Designing a nanobody against rice thioredoxin H5

A tryptophan sits just ahead of the active-site cysteines of thioredoxin H5 from rice (Oryza), offering a broad aromatic ring among loops and short stretches of helix. That patch is the site for the 117-residue nanobody followed here.

Target sequence: MGCCGSSTVDAEEHLDYSGGNVTLVTDQKNWDNTMEEVAEHGKTVVLKFSAIWCTPCRNAAPLFAELSLKYPDIVFVSVDVDEMPELVTQYDVRATPTFIFMKNNEEIDKLVGGNHEDLQEKFEQLNRPKLYDDV

Starting binder: QWQLVESGGGLVQAGGSLRLSCTASGFIVSIVPIGWYRQTAGNEREWVAFILDDGELLYADSVKGRFTISRDNAKNTVYLQMNSLKPEDTAVYYCAAKSEEELSSSWGQGTPVTVSS

Every structure, and the effect of every mutation, is computed rather than measured. Residues are numbered sequentially along each chain, not by an antibody scheme. Each mutant is built on and compared with the baseline, the best design so far, and its mutations carry forward only if it does better.

The binder's Pro33, in CDR1, rests against the target's Trp53. Does P33Y help or harm binding?

Result: It is predicted to harm it badly. No reliable pose emerges, perhaps because tyrosine is too bulky for the space proline fills.

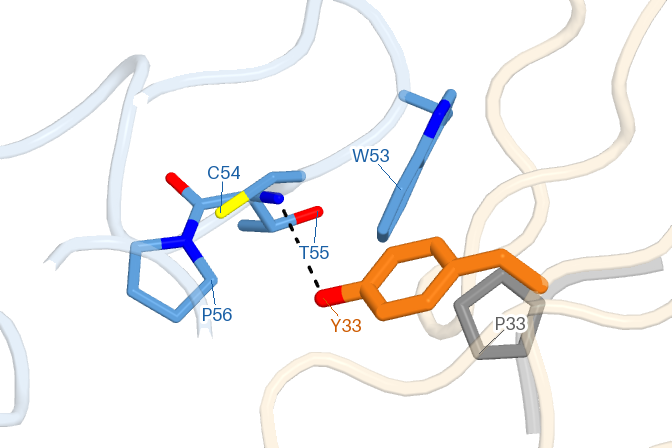
P33Y beside target Trp53, Cys54, Thr55 and Pro56, with the old side chain gray, the new one orange and the target's residues blue. In every panel, a dashed line is a polar contact in that particular model; a bond that most other predictions lack is treated as absent in the text.

In CDR3, Lys98 touches target Trp53 and forms a salt bridge with Asp82. Binder Glu100 lies against target Trp53 and Cys54 and hydrogen bonds to the backbone of Thr55 and Thr96. What do K98F and E100P do to affinity?

Result: They lower predicted affinity, leaving the pose uncertain. Phenylalanine cannot form a salt bridge, and proline restricts the backbone and lacks an amide hydrogen, so either could be responsible.

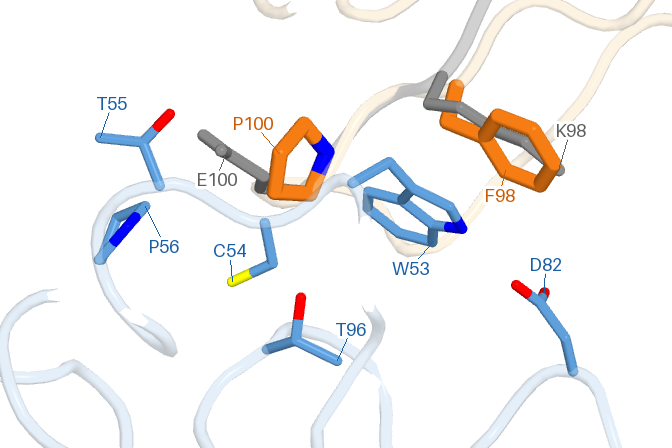
K98F and E100P near target Trp53, Cys54, Asp82 and Thr96.

Tyr59 in CDR2 makes a backbone hydrogen bond to target Glu12, while Leu103 in CDR3 nestles against target Val81, Val93 and Arg94. What's the verdict on Y59R with L103N?

Result: Unfavorable, with far weaker predicted binding and no dependable pose. A polar asparagine probably suits those valines poorly, though Y59R may contribute.

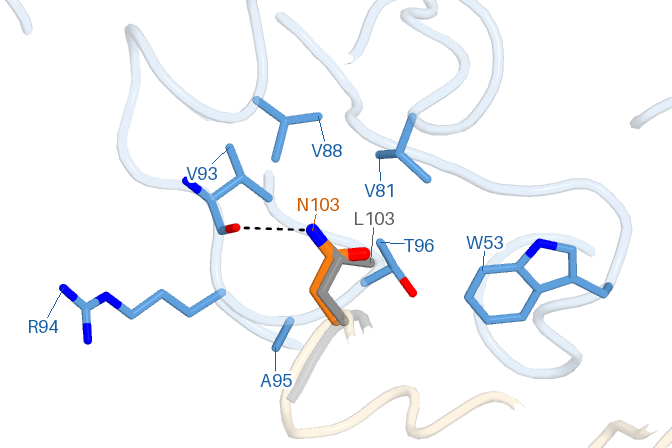
L103N among target Val81, Val93 and Arg94.

Binder Lys98 contacts target Trp53 and Asp82, whereas Glu102, also in CDR3, only grazes target Arg94. Is K98M with E102Y at least as good as the baseline?

Result: No, it falls far short in the prediction, and its placement is unclear. Methionine keeps a long side chain but drops the charge, which may matter, although E102Y cannot be ruled out.

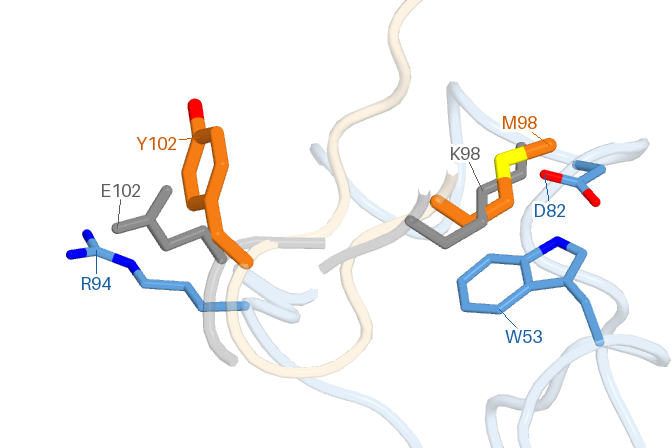
K98M and E102Y with target Trp53, Asp82 and Arg94.

Binder Glu100 touches target Trp53 and Cys54 and bonds to Thr55 and Thr96, while binder Glu102 skims target Arg94. Do E100L and E102D help or harm?

Result: Neither, really, in predicted binding, so the baseline stays. Leu100 keeps the packing but loses the hydrogen bonds, and Asp102 remains peripheral. Position 100 apparently does not need a negative charge.

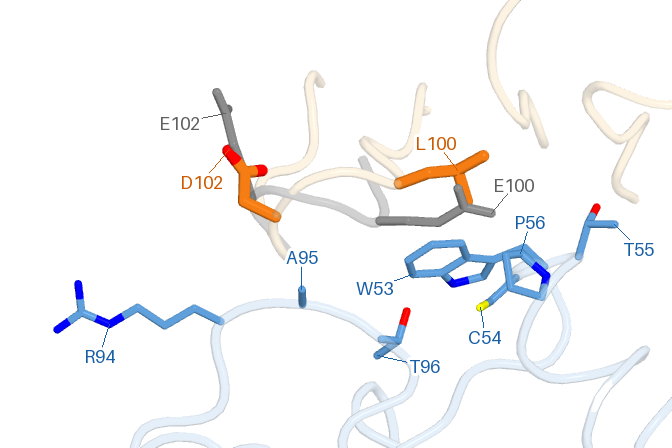
E100L and E102D near target Trp53, Cys54, Arg94 and Thr96.

Glu56 in CDR2 forms a salt bridge with target Arg58, and Ser99 in CDR3 brushes target Trp53. What do E56W and S99N do to affinity?

Result: They raise predicted affinity, and this mutant becomes the baseline. Trp56 only grazes target Arg58, Asn99 has no lasting contact, and binder Leu58 moves from target Arg58 to Glu12. These contacts do not explain the gain.

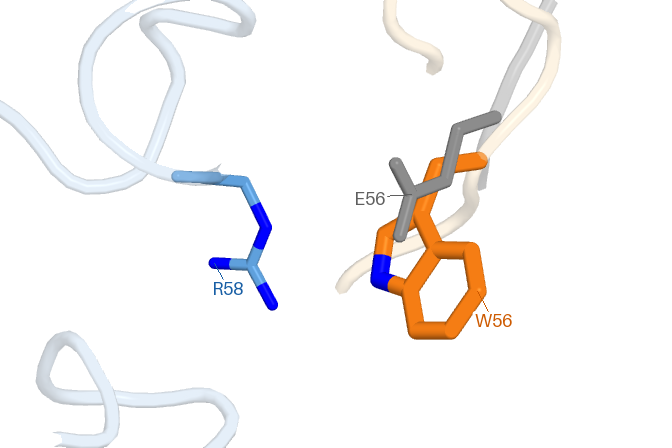
E56W beside target Arg58.

The binder's Trp56 now makes only glancing contact with target Arg58. What's the verdict on W56D?

Result: Unfavorable, with weaker predicted binding. Asp56 finds no steady partner, despite the arginine nearby. The large ring seems to offer something a short acid cannot, though the contacts do not show what.

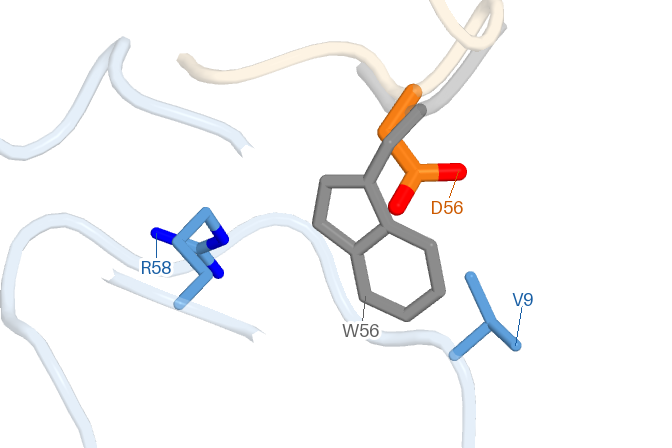
W56D with target Val9 and Arg58.

Phe50 in CDR2 presses on target Ile52 and Trp53. Binder Leu103 meets target Val81, Val93 and Arg94, and shares a backbone hydrogen bond with that arginine. Does F50P with L103T at least match the baseline?

Result: No, it is predicted to fall far short, with no settled pose. Both mutations shrink hydrophobic side chains, and proline may also distort its strand.

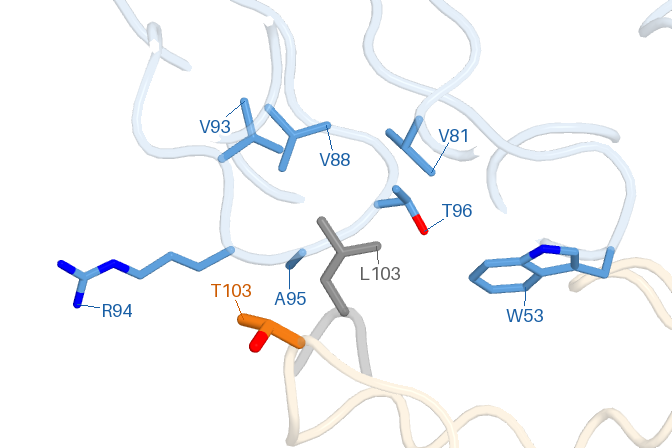
L103T, laid onto the earlier design's pose, among target Val81, Val93 and Arg94.

Val32 in CDR1 has no steady contact, and in this baseline binder Lys98 touches target Trp53 without bridging to Asp82. Do V32Y and K98R help or harm?

Result: They help predicted binding, and both join the baseline. Arg98 keeps the Trp53 contact and restores the salt bridge, while Tyr32 still has no regular partner. Binder Glu100 gains contact with target Pro56, and binder Leu103 with target Trp53. Arginine's long reach and flat, charged tip are a plausible cause, though its effect is not isolated.

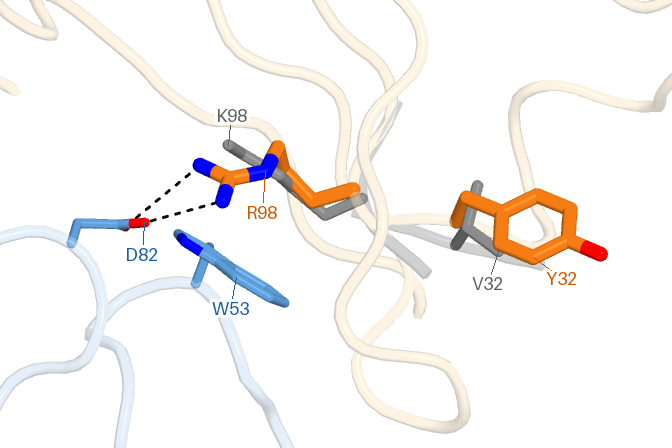
V32Y and K98R with target Trp53 and Asp82.

Binder Leu103 now touches target Trp53, Val81 and the stretch from Val93 to Thr96. What does L103M do to affinity?

Result: It lowers predicted affinity. Met103 reaches target Val88 but loses Trp53, Val93 and Thr96. Both side chains are hydrophobic, so leucine's branched shape probably matters.

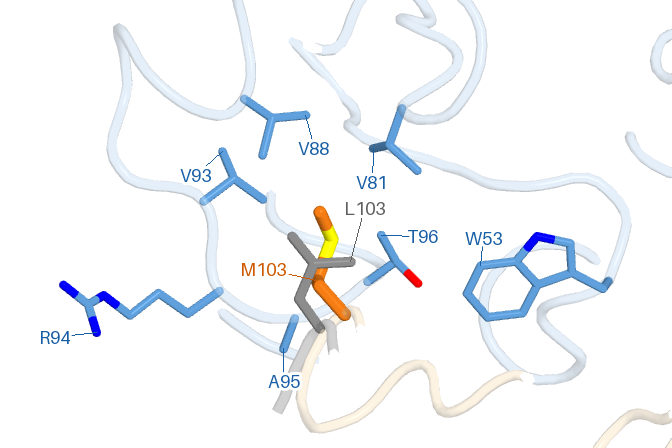
L103M among target Trp53, Val81, Val88, Val93 and Thr96.

Binder Phe50 leans on target Ile52 and Trp53, and Asp53 in CDR2 hydrogen bonds to target Thr55. What's the verdict on F50T with D53I?

Result: Unfavorable, with much weaker predicted binding. Thr50 scarcely reaches the tryptophan, and Ile53 loses the hydrogen bond. Binder Tyr37 and Trp56 pick up target Asp82 and Val9 respectively, but some contacts with target Glu12 and Glu13 fall away. The new contacts apparently cannot offset the losses.

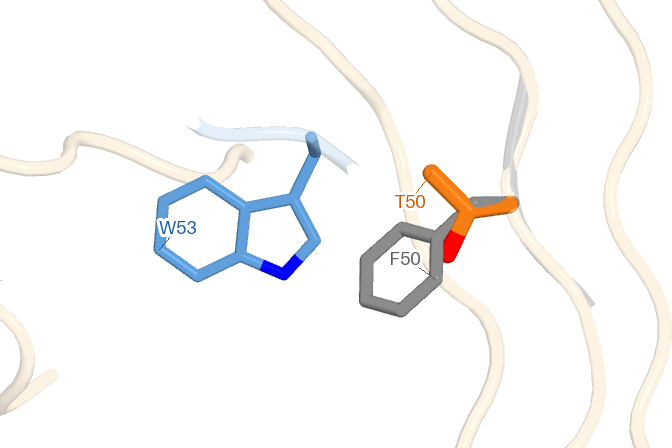
F50T beside target Trp53, with the old binder laid onto the new pose.

Binder Trp56 skims target Arg58, while binder Arg98 lies against target Trp53 and forms a salt bridge with Asp82. Is W56E with R98I at least as good as the baseline?

Result: No, predicted binding falls far short, and the pose is in doubt. Isoleucine cannot pair with the charge on target Asp82, which is a likely cause, though the return to glutamate at 56 may also play a part.

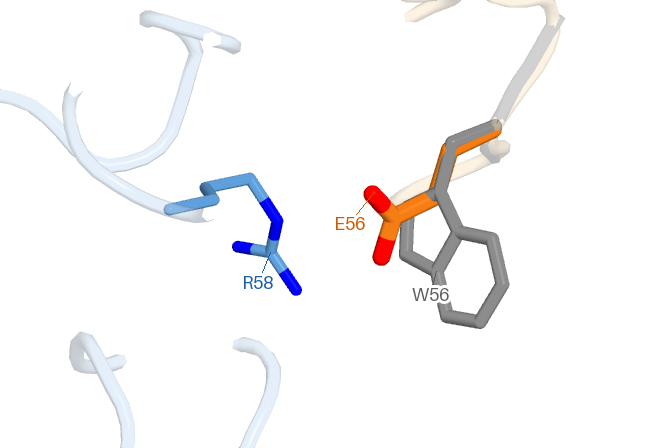
W56E, laid onto the earlier design's pose, beside target Arg58.

The baseline still has Phe50 against target Ile52 and Trp53, and its Asp53 bonded to target Thr55. Do F50N and D53N help or harm?

Result: They are predicted to harm binding greatly. Binder Asn53 keeps the hydrogen bond, but Asn50 hardly meets either hydrophobic partner. That points toward the missing aromatic ring, although the lost charge could also count.

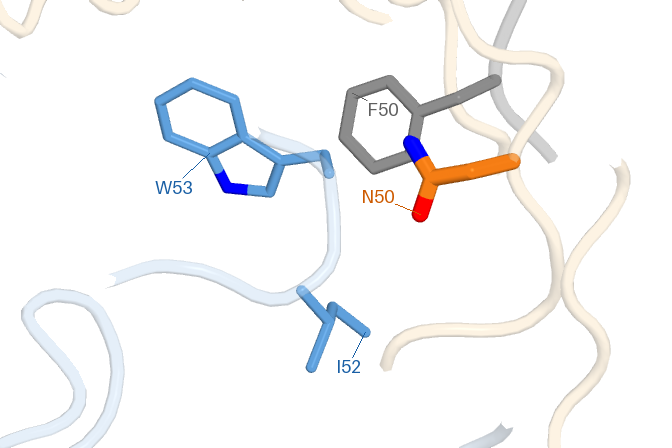
F50N beside target Ile52 and Trp53.

Binder Arg98 engages target Trp53 and Asp82, while binder Asn99 lightly touches the same tryptophan. What do the reversions R98K and N99S do to affinity?

Result: They lower predicted affinity. Lys98 stays on Trp53 without the salt bridge, and Ser99 remains marginal. Binder Glu100 also loses target Trp53, and binder Leu58 loses target Glu12. This supports a preference for arginine, with the caveat that position 99 changes too.

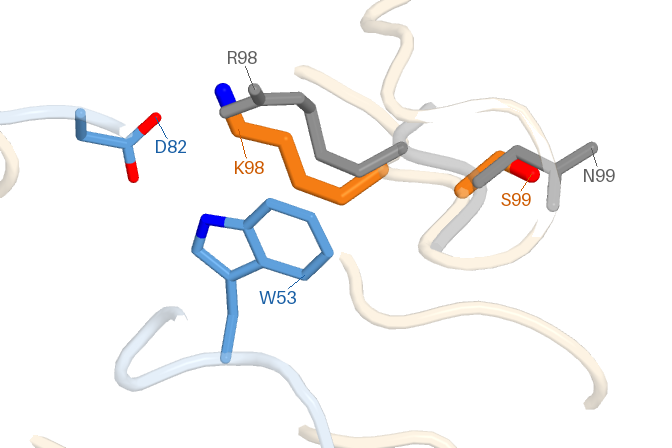
R98K and N99S with target Trp53 and Asp82.

Binder Glu100 lies against target Trp53, Cys54 and Pro56 and pairs backbone to backbone with Thr96. What's the verdict on E100N?

Result: Favorable, with stronger predicted binding, so it enters the baseline. Asn100 keeps Trp53, Cys54 and the backbone pairing, trades Pro56 for packing against Thr96, and adds a hydrogen bond to that threonine's backbone. Binder Leu103 loses target Trp53. The short amide probably fits this exposed backbone better, since it can donate a hydrogen bond where glutamate cannot.

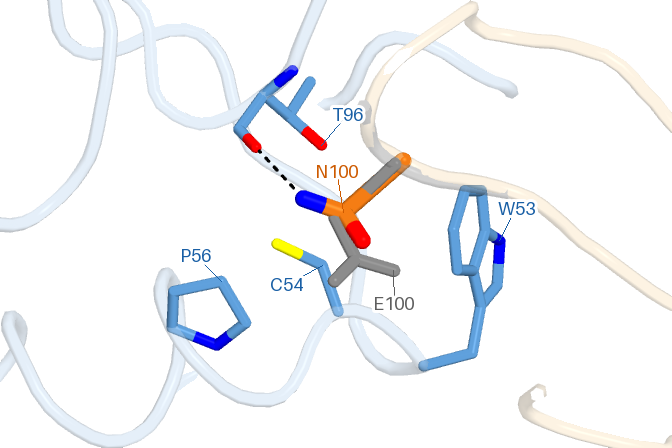
E100N with target Trp53, Cys54, Pro56 and Thr96.

In CDR2, Leu52 rests on target Trp53, and binder Asp53 bonds to target Thr55. Does L52S with D53A at least match the baseline?

Result: No, it is predicted to fall far short, without a trustworthy pose. The smaller side chains presumably give up both hydrophobic cover and the hydrogen bond.

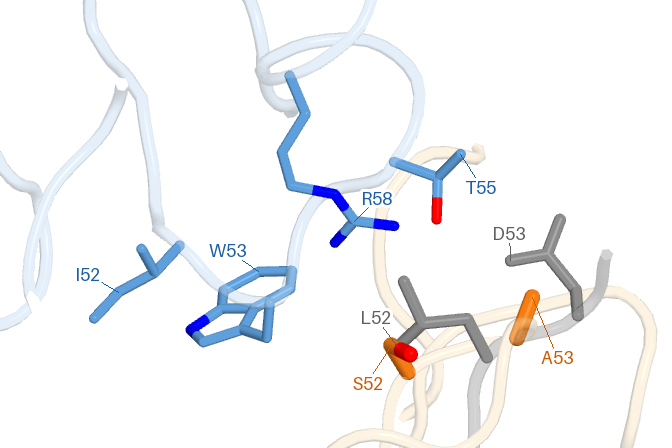
L52S and D53A near target Ile52, Trp53, Thr55 and Arg58.

Binder Arg98 contacts target Trp53 and Asp82, and binder Asn100 fits against target Trp53, Cys54 and Thr96. Do R98Y and N100W help or harm?

Result: They harm predicted binding severely. Tyr98 touches target Cys3 and Trp53 but has no salt bridge, while Trp100 spreads over target Trp53 to Pro56 and keeps the backbone pairing. The pose shifts, creating contacts elsewhere but pulling binder Phe50 off target Trp53 and binder Trp47 off target Glu13 and Ile52. The added bulk may displace the existing fit.

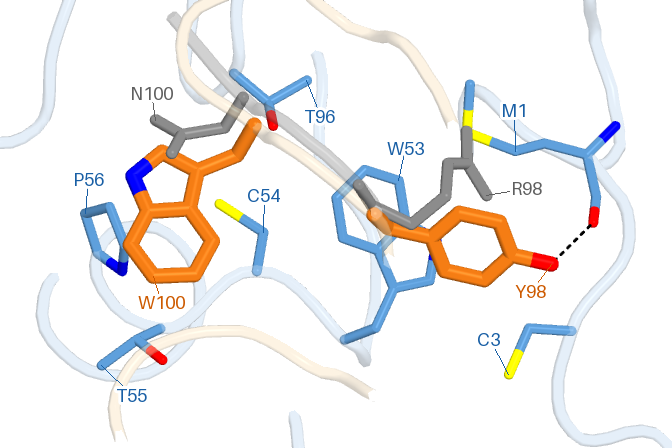
R98Y and N100W near target Cys3, Trp53, Cys54, Pro56 and Thr96.

The best design carries V32Y, E56W, K98R, S99N and E100N. Its interface is modelled with confidence, and it is predicted to bind far better than the starting nanobody.

Final binder: QWQLVESGGGLVQAGGSLRLSCTASGFIVSIYPIGWYRQTAGNEREWVAFILDDGWLLYADSVKGRFTISRDNAKNTVYLQMNSLKPEDTAVYYCAARNNEELSSSWGQGTPVTVSS

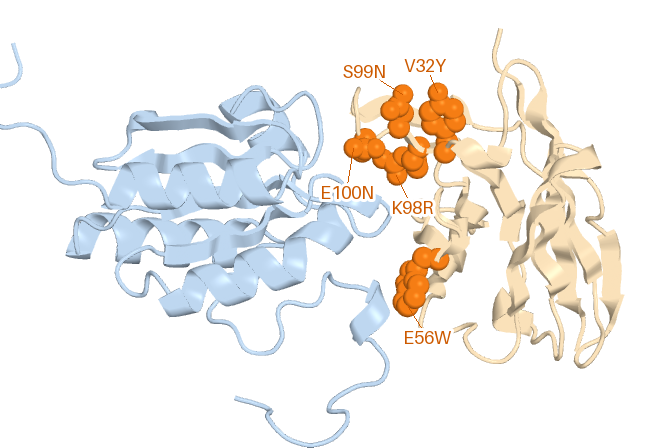
The final complex, with the target pale blue, the binder pale orange and the side chains that differ from the start as orange spheres.

The predictions favor a binder that surrounds the target's Trp53 closely. On the binder, that means compact Pro33, aromatic Phe50 and hydrophobic Leu52, along with an arginine at 98 that also reaches target Asp82. They favor asparagine at 100 for the backbone of target Thr96, branched leucine at 103 against target Val93 to Thr96, and, for unclear reasons, tryptophan over aspartate at 56. Around this core, binder Asp53 bonds to target Thr55, binder Trp47 covers target Glu13 and Ile52, and binder Tyr59 and Lys64 hold target Glu12.

The predictions disfavor tyrosine at 33 and methionine at 103. On the less certain evidence of paired mutations, they also argue against removing the positive charge at 98, placing large rings at both 98 and 100, and putting small or polar side chains at 50, 52 or 103.